# Fitting a minibinder to an acidic face of a glycine/betaine ABC transporter

This site on a glycine/betaine ABC transporter from Bacillaceae posed a problem of mixed chemistry. Aspartates and glutamates lay among a few nonpolar side chains, and a binder covering such a surface has to compensate for the water it strips from the charged groups.

Target sequence: MKRTPFLVSSIIISSVLLSACGDNENTGSNNDENNDNNASGENGEIEIGLNNWAENIASSNLWKVILEEEGYDVTLTMSEKSPIWVGIANGDLDATMNVWLPTTDEPYYEEHEDNVEIGESWFEGTGLGLVVPEYVDINSIEELNENAEMFNEEIVGIDAGASLTALTEDAMEVYELEEYDFLISSEPAMISELDSAYSNEEPVLVTLWNPHWTFSDYDLKYLEDPENVYGEPEEIYYMTRSGFREDHEEVAEWWDNWEMDDETLGELMTYINDVEDEEEGARQWVEDNRELVDEWTQ

Starting binder, a helical protein of 84 residues: SSEEELRRLLRLLRYFNRSDFYESMSEEDLEKLYELMKERYEELKEELADSDDSEELEEAFEEFYEKYEKYRELFEERKREEEQ

Predicted complex (target, then binder):
């Protein structure tokens, strides 16, 4: 079967278009009746923007669960990176949980910095790069040109709007990877190719990042990046619209206390992937990790 | 082990079932994905024939098949519109 690049000229815009419908919980109670614990929202409404990326789905659903336990009405709005930044800068969204600094999301921060508020970091030690299965017998990006045939001259990427995609274009220039075609597509498409090759014990070359659940399910390794094109480990921050802390000081303080590492975030993502409902997976994780969650919300 | 393969396939099926990837995957790659998931499903289903895990796997794969069929129909509709 001849492998074709995905024709992705447009960034995937989720189906959340005109509708403000996140989940049914936001529309469940419009009446003036005081409902039981299933009718949240008495402390206000919070709209969180997220990308269709595994760690962002995890962090957003985590806080939807926690905040709704605390009486907030939370809506999750999935979109692309740039619309999320614009939405927060304009005040149309309240927060996003997945801002990678100082380098990866710097262009968005520079564009919008006067109209957004960057919070505290909650995760450190991110990674971005070119990844292969452990059974592939190379260890550095410098080895790619002489091994292009084993990868069918292909690098399998994600969506065009991702900073990982831009960094990979830079890496291809710096390392002179002229033999390679960069297949720009999406996370689901990249994971499909990874799984297909892994199942057949074949070589495959993908763009990937940690934290990501695939590192638990597949035995993977980053290729060494001696030119440091992908940069040093970074931190993940939450970000809010202007005025959010004044409107919801206790929530901002909880997010300031929020901290996860590879083990806790990896476990959360596994919980979410083990069930069909992402919110239910996050709820189960919160119940099993109540002591840790309580540390954040004290 | 067969149990580890089961959990991995279940997580993959659920991941794809909740993802929106029509615009980002070619028709050829969609067919490749479907055939691989089907082969793995049928192999594991045979190995797990009399277990509760077989029903869980079957439900996840049936949902995936429905999504595959919807995407295939969208590709066919797009082709007809482009011919006009």
């Amino acid at each position: 079967m001849k492998r074709t690049p995905f024709l992705v000229s447009s960034i995937i815009i989720s189906s959340v278009l005109l509708s403000a419908c996140g989940d049914n919980e936001n529309t469940g109670s419009n009446n003036d009746e005081n409902n039981d614990n299933n009718a949240s929202g008495e402390n206000g409404e919070i709209e969180i923007g997220l990308n269709n990326w595994a760690e962002n789905i995890a962090s957003s659903n985590l806080w939807k669960v926690i905040l709704e336990e605390e009486g907030y009405d939370v809506t999750l709005t999935m979109s692309e990176k740039s619309p999320i930044w614009v939405g927060i800068a304009n005040g149309d969204l309240d927060a996003t949980m997945n801002v990678w600094l100082p380098t990866t999301d710097e262009p968005y921060y520079e564009e919008h910095e006067d109209n957004v508020e960057i919070g505290e970091s909650w995760f450190e030690g991110t990674g971005l790069g070119l990844v292969v299965p452990e059974y592939v017998d190379i260890n550095s990006i410098e080895e790619l040109n002489e091994n292009a045939e084993m990868f069918n001259e292909e690098i399998v990427g994600i969506d065009a709007g991702a900073s990982l995609t831009a960094l990979t274009e830079d890496a291809m220039e710096v390392y002179e990877l002229e033999e390679y075609d960069f297949l720009i597509s999406s996370e689901p498409a990249m994971i499909s190719e990874l799984d297909s090759a892994y199942s057949n014990e074949e070589p495959v070359l993908v763009t990937l990042w940690n934290p990501h659940w695939t590192f638990s399910d597949y035995d993977l390794k980053y290729l060494e990046d001696p030119e440091n094109v992908y940069g040093e480990p970074e931190e993940i921050y939450y970000m809010t619209r202007s005025g959010f802390r004044e409107d919801h000081e206790e929530v901002a303080e909880w997010w300031d206390n929020w901290e996860m590492d590879d083990e806790t975030l990896g476990e959360l993502m596994t919980y979410i992937n083990d069930v069909e409902d992402e919110e239910e997976g996050a709820r189960q994780w919160v119940e099993d990790n109540r002591e840790l969650v309580d540390e954040w919300t004290q | 082990s067969s149990e580890e393969e089961l959990r991995r396939l279940l997580r993959l099926l659920r991941y794809f079932n909740r993802s929106d990837f029509y615009e980002s995957m070619s028709e050829e790659d969609l067919e490749k994905l479907y055939e691989l998931m089907k082969e793995r499903y049928e192999e594991l289903k045979e190995e797990l024939a009399d277990s509760d895990d077989s029903e869980e796997l079957e439900e996840a794969f049936e949902e995936f098949y429905e999504k595959y069929e919807k995407y295939r129909e969208l590709f066919e509709e797009r082709k007809r519109e482009e011919e006009q």

All structures and binding outcomes here were computed, not measured. Each candidate was made from the best design so far, the incumbent. Residues with three-digit numbers are the target's, and the others are the binder's unless stated otherwise.

## Lys32Val

Lys32, on the binder's second helix, formed a salt bridge with Glu193. Replacing it with valine left predicted affinity about the same, and the starting design stayed. Valine only grazed Glu193, while the binder shifted and Tyr15 traded packing on Pro188 and Ile191 for a hydrogen bond to Glu187. The bridge appeared dispensable.

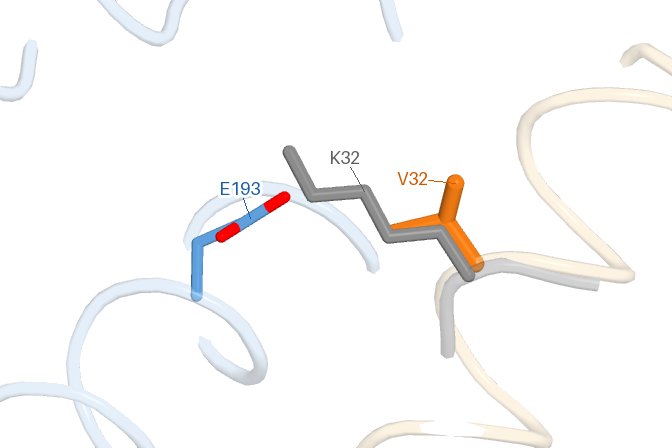
Lys32Val beside target Glu193, with the old binder laid onto the new pose, the old side chain in gray, the new in orange and the target in blue. Each close-up shows one of several predicted models, with close polar atoms joined by dashes; only those that persist from model to model count as bonds in the text.

## Arg8Asn

On the first helix, Arg8 lay against Asp217 and Tyr218 and hydrogen-bonded to the Asp217 backbone. The asparagine candidate underperformed in silico. It kept those contacts, but the pose moved and Tyr15 left Ile191. That movement, or the loss of positive charge near an acidic surface, may have been the cost.

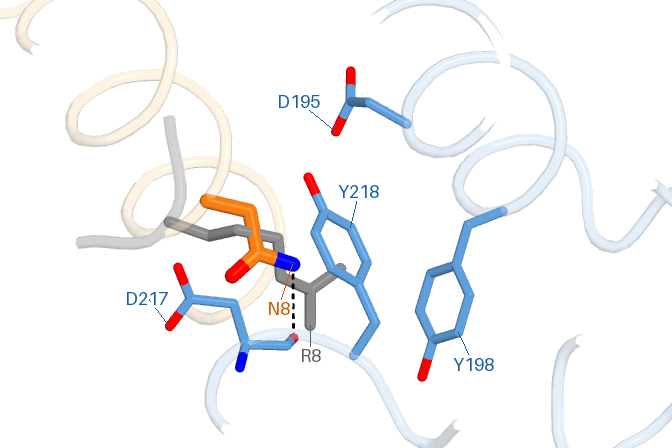
Arg8Asn with target Asp195, Tyr198, Asp217 and Tyr218.

## Phe16Leu

Phe16, also on the first helix, rested on Pro188 and Ser192. With leucine there, predicted affinity was higher, and this candidate became the incumbent. Leu16 retained only Pro188, but the binder resettled with Tyr15 against Glu187. The smaller side chain probably let its neighbor seat better.

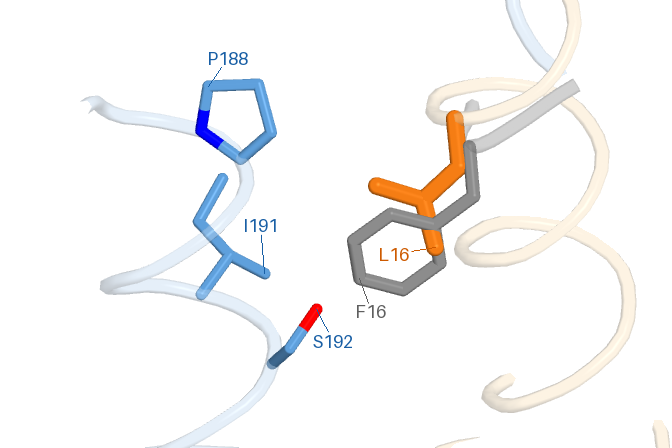
Phe16Leu with target Pro188, Ile191 and Ser192.

## Phe21Tyr and Ser24Tyr

In the loop after the first helix, Phe21 contacted Pro188, and Ser24 brushed Ser185 and Ser186. Changing both to tyrosine left the design about as likely to bind, by the model, and neither was kept. Tyr21 held Pro188 and added hydrogen bonds to Glu187 and the backbone of target Asn52, whereas Tyr24 found no stable partner. The new bonds may merely have repaid the cost of displacing water.

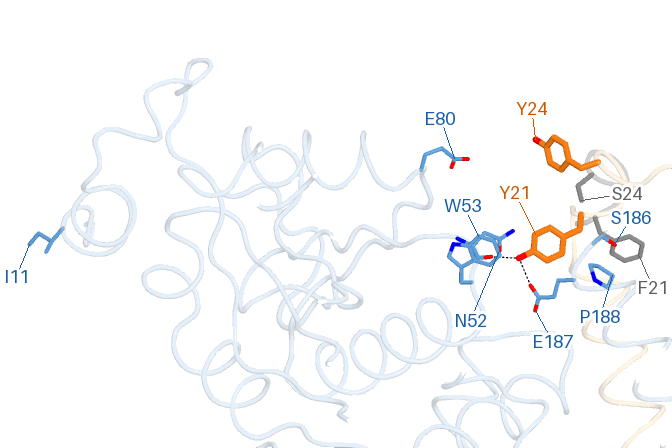
Phe21Tyr and Ser24Tyr with target residues including Asn52, Ser186, Glu187 and Pro188.

## Leu16Lys and Leu36Glu

Leu16 sat on Pro188, and Leu36 of the second helix lay against Glu193. Substituting lysine and glutamate, respectively, made predicted affinity far lower. The binder could no longer be placed reliably, so there were no new contacts to read. A charge against proline and an acid beside Glu193 were both plausible liabilities, but their effects could not be separated.

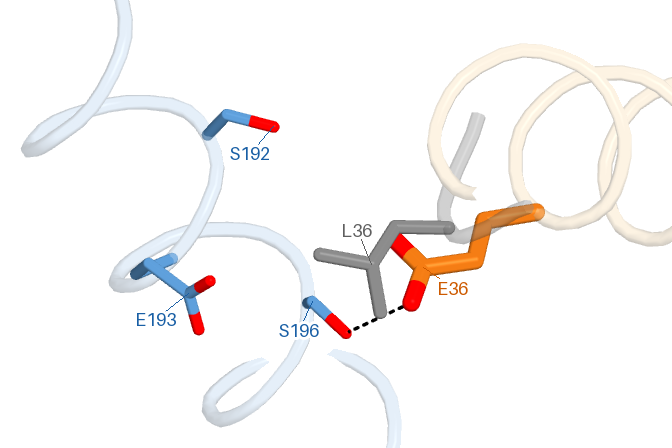
Leu36Glu with target Ser192, Glu193 and Ser196.

## Tyr15Leu and Leu16Phe

Tyr15, which spanned Glu187, Pro188, Ile191 and Trp213, became leucine, while Leu16 on Pro188 reverted to phenylalanine. This candidate underperformed the incumbent in silico by a wide margin. Phe16 regained Ser192, but Leu15 made no lasting contact. The reversion undid an earlier gain, and vacating the tyrosine's broad footprint probably deepened the loss.

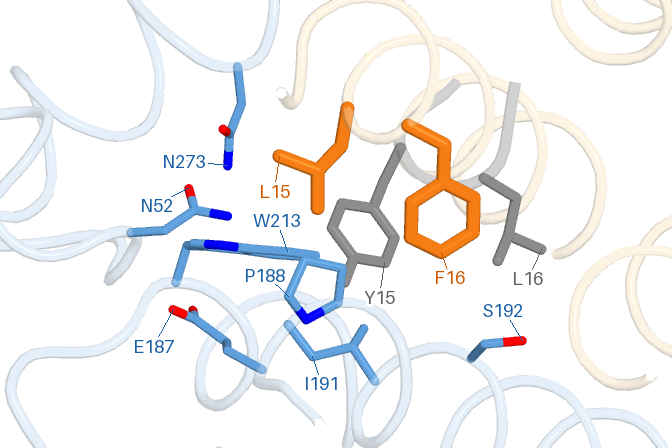
Tyr15Leu and Leu16Phe with target residues including Glu187, Pro188, Ile191, Ser192 and Trp213.

## Glu5Met and Arg40Ile

Glu5, on the first helix, scarcely reached Ser199. Arg40, on the second, touched that serine and formed a salt bridge with Asp195. With methionine at 5 and isoleucine at 40, the design was far less likely to bind, by the model. In a shifted pose, Met5 met Ser199 and Ile40 met Ser196. The missing bridge was a reasonable suspect, although neither mutation was tried alone.

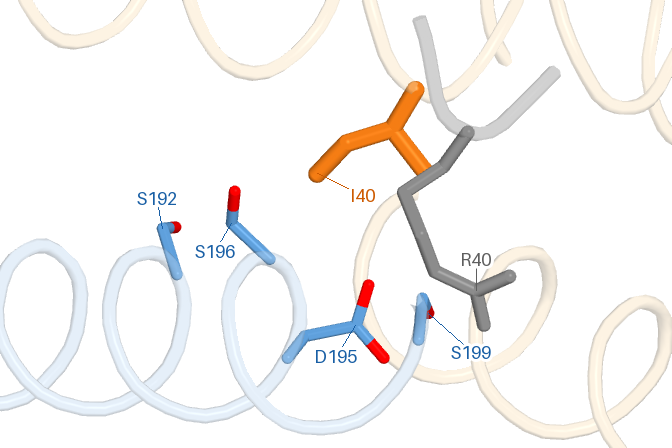
Arg40Ile with target Ser192, Asp195, Ser196 and Ser199.

## Lys32Glu

This mutation reversed the charge of Lys32, the partner of Glu193. Predicted affinity came out lower. Glu32 now stood near another acid, and Leu12 and Arg18 lost some packing elsewhere. Since valine had been tolerated in the starting design, repulsion seemed a better explanation than the broken salt bridge.

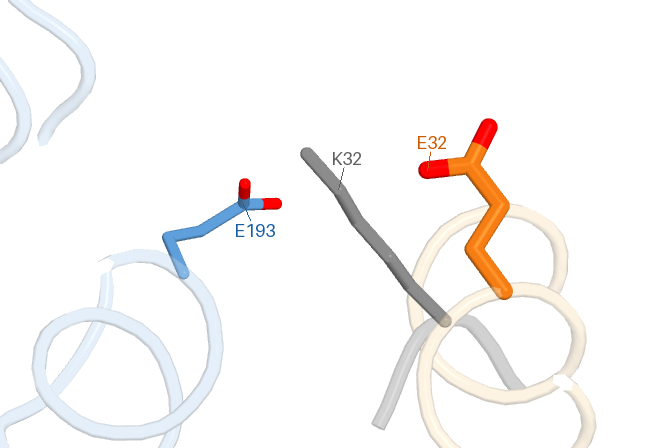
Lys32Glu beside target Glu193.

## Tyr15Arg

Arginine replaced the tyrosine lying across Glu187, Pro188, Ile191 and Trp213. The candidate underperformed in silico. Arg15 kept Pro188, paired with Glu187 and hydrogen-bonded to target Asn52, but gave up Ile191 and Trp213. Polar bonds apparently could not substitute for a ring covering this nonpolar patch.

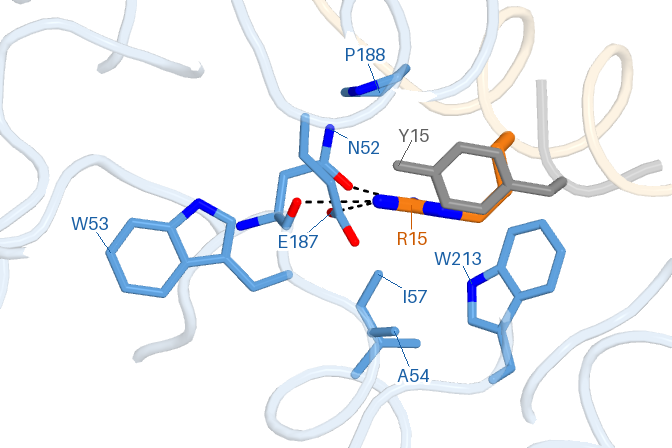
Tyr15Arg with target residues including Asn52, Glu187, Pro188 and Trp213.

## Arg11His and Glu47Lys

Arg11, on the first helix, formed salt bridges with Asp217 and Asp274, while Glu47, on the second, had no regular target partner. The histidine and lysine pair outperformed the incumbent in silico and was carried forward with Leu16.

His11 hydrogen-bonded to both aspartates and nestled against them and Asn273. Nearby, Arg7 gained a salt bridge to Asp217, Leu12 reached Trp213, and Arg14 bonded to the Asn273 backbone. A compact histidine may have let the helix fit more closely. Lys47 made no persistent contact, but its charge could have helped at a distance, so the credit remained unassigned.

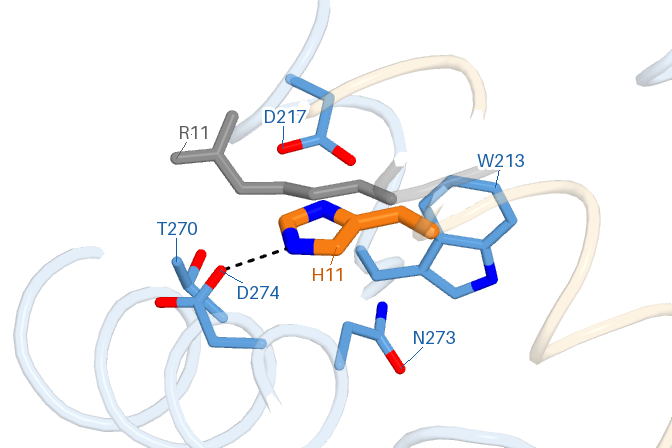
Arg11His with target Trp213, Asp217, Thr270, Asn273 and Asp274.

## Ser19Pro and Leu33Val

Ser19, in the loop, skimmed target Asn52, and Leu33, on the second helix, lightly touched Pro188 and Ser192. Proline and valine at these positions left predicted affinity essentially unchanged, so the incumbent stood. Pro19 grazed Glu278 and Val33 settled on Ala189. As the pose shifted, Asp29 gained contacts with Ser185 and Ser186 while His11, Arg14 and Arg18 lost some of theirs, perhaps an even exchange.

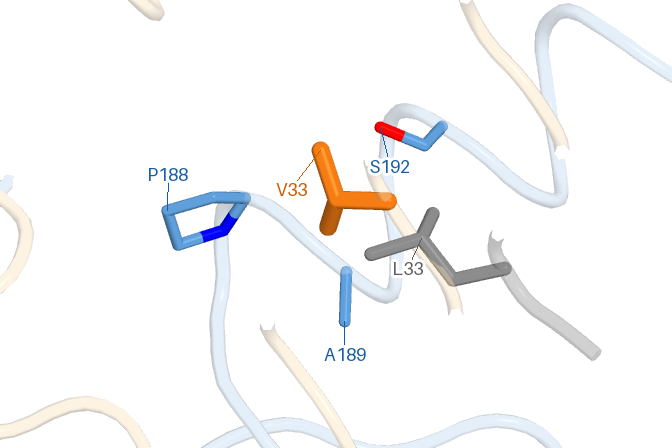
Leu33Val with target Pro188, Ala189 and Ser192.

## Arg14Tyr and Arg40Lys

Arg14, on the first helix, hydrogen-bonded to the backbone of Asn273 and Asp274 and touched Val275. Arg40 paired with Asp195 and lay along it and Ser199. With tyrosine at 14 and lysine at 40, predicted affinity was much lower. Tyr14 lay across Asp274, Val275 and Glu276 without the backbone bonds, and Lys40 kept the salt bridge without the packing. Either loss could have mattered, as could contacts shed by His11, Leu12 and Arg18.

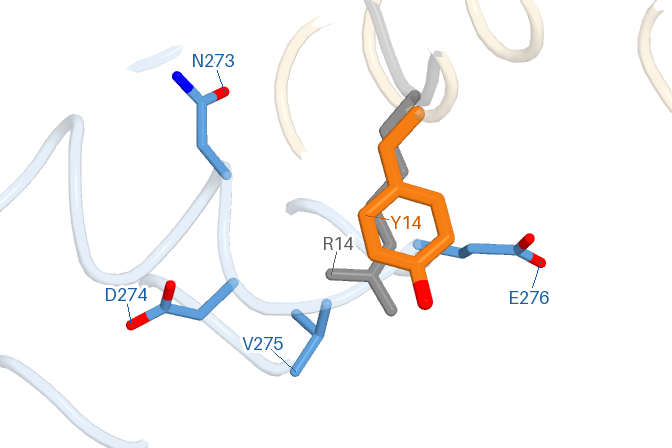
Arg14Tyr with target Asn273, Asp274, Val275 and Glu276.

## Leu33Ser

Leu33, at the fringe of Pro188 and Ser192, became serine. The candidate ran about level with the incumbent in silico and was not adopted. Ser33 only brushed Ala189 and Ser192. Although Arg7, Arg14 and Arg18 lost some polar contacts, the result suggested that position 33 contributed little.

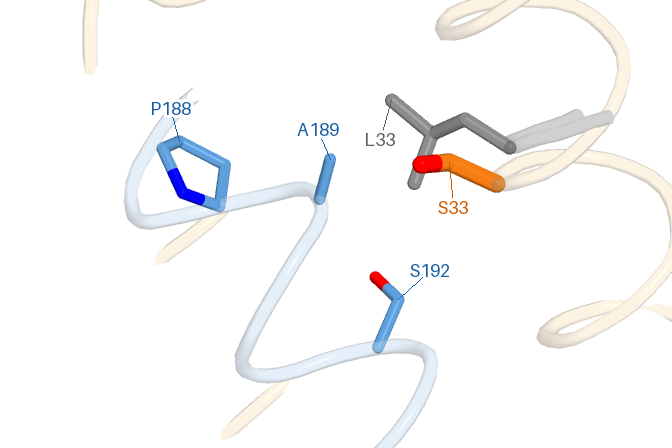
Leu33Ser with target Pro188, Ala189 and Ser192.

## Ser19Pro and Leu74Lys

Proline again replaced Ser19 at the edge of target Asn52, this time with lysine replacing Leu74, a third-helix residue with no sustained target contact. By the model, this design was less likely to bind. Pro19 made a backbone hydrogen bond with target Asn52 and Lys74 remained unengaged, but Arg18 lost its bonds to the backbone of Ile272, Val275 and Glu276. Lys74 may have disturbed the binder's fold, though proline's earlier tolerance came with a different partner and did not clear it.

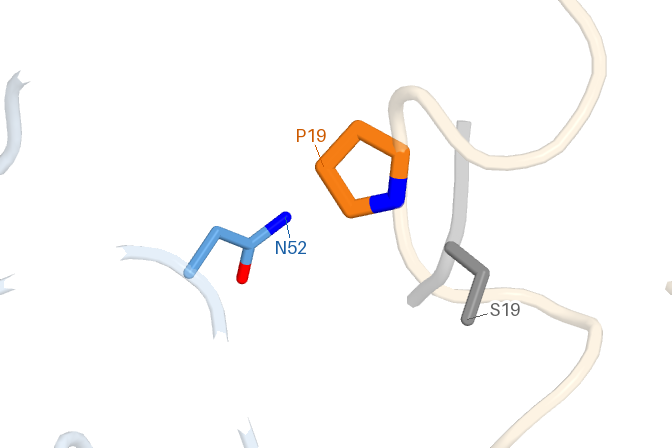
Ser19Pro beside target Asn52.

## Arg8Met and Asp20Ser

Arg8 now rested against Tyr198, Asp217 and Tyr218, and Asp20 in the loop just reached target Asn52. Changing them to methionine and serine lowered predicted affinity. Both kept the same partners, so local contacts did not explain the result. The pose shifted, however, and Arg18 again lost its backbone bonds, suggesting an indirect cost.

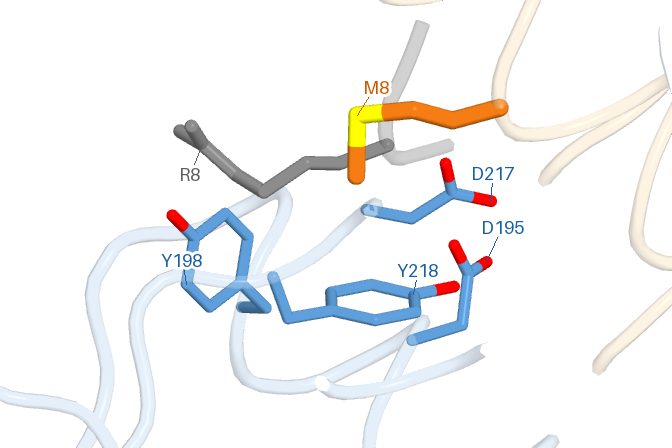
Arg8Met with target Asp195, Tyr198, Asp217 and Tyr218.

## Arg18Trp

At the end of the first helix, Arg18 hydrogen-bonded to Asn273 and the backbone of Ile272, Val275 and Glu276, and formed a salt bridge with Glu278. Tryptophan in its place underperformed in silico. The ring contacted target Ile57, Ile272, Glu276 and Glu278 but reproduced none of the polar bonds, and Arg7 lost its bridge. This cluster of oxygen atoms probably suited arginine's charge and multiple donors better.

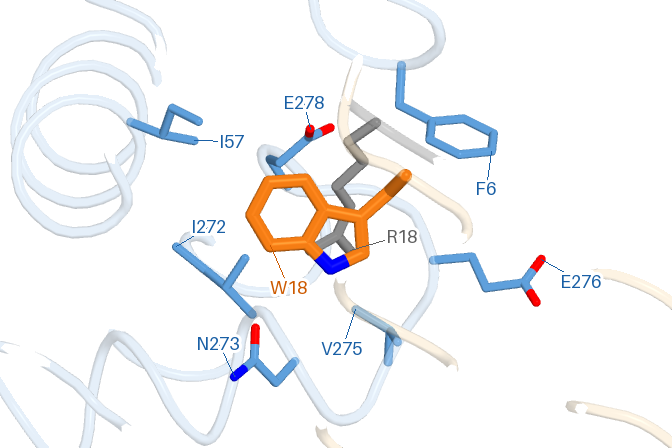
Arg18Trp with target residues including Ile57, Ile272, Asn273, Val275, Glu276 and Glu278.

## Phe16Leu, Arg11His and Glu47Lys together

The best design carried these three mutations. Its predicted affinity was far higher than that of the starting binder, and its interface was modelled with confidence.

Final sequence: SSEEELRRLLHLLRYLNRSDFYESMSEEDLEKLYELMKERYEELKEKLADSDDSEELEEAFEEFYEKYEKYRELFEERKREEEQ

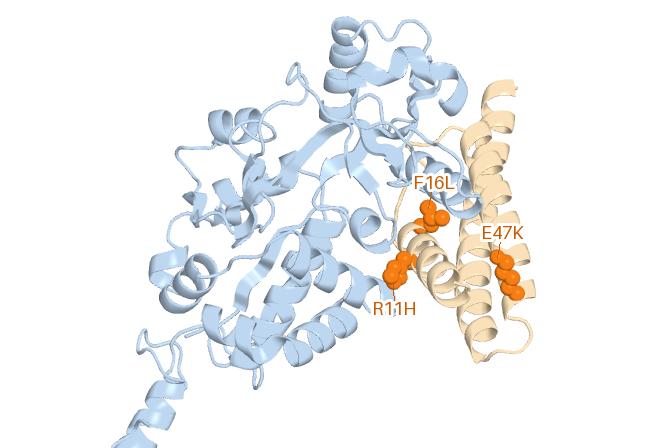
The final complex, with the target pale blue, the binder pale orange and the side chains that differ from the start as orange spheres.

The predictions favored an interface carried mainly by the first helix. Over the nonpolar patch of Pro188, Ile191 and Trp213, they preferred tyrosine at 15 and leucine rather than phenylalanine at 16, with Leu12 alongside. Toward the acids and exposed backbone, they favored hydrogen-bond donors: arginine at 18 and, on the evidence of paired mutations, arginine at 14 and histidine at 11 accompanied by Lys47. Arginine also fared best at 8, against Asp217 and the tyrosines, and at 40, opposite Asp195, though 40 was never changed alone.

The model tolerated smaller residues at 33, tyrosines at 21 and 24, and valine at 32. It disfavored an acid facing Glu193, charges at 16 and 36 together, removal of the ring at 15, and trading arginine's bonds to the target backbone for aromatic bulk.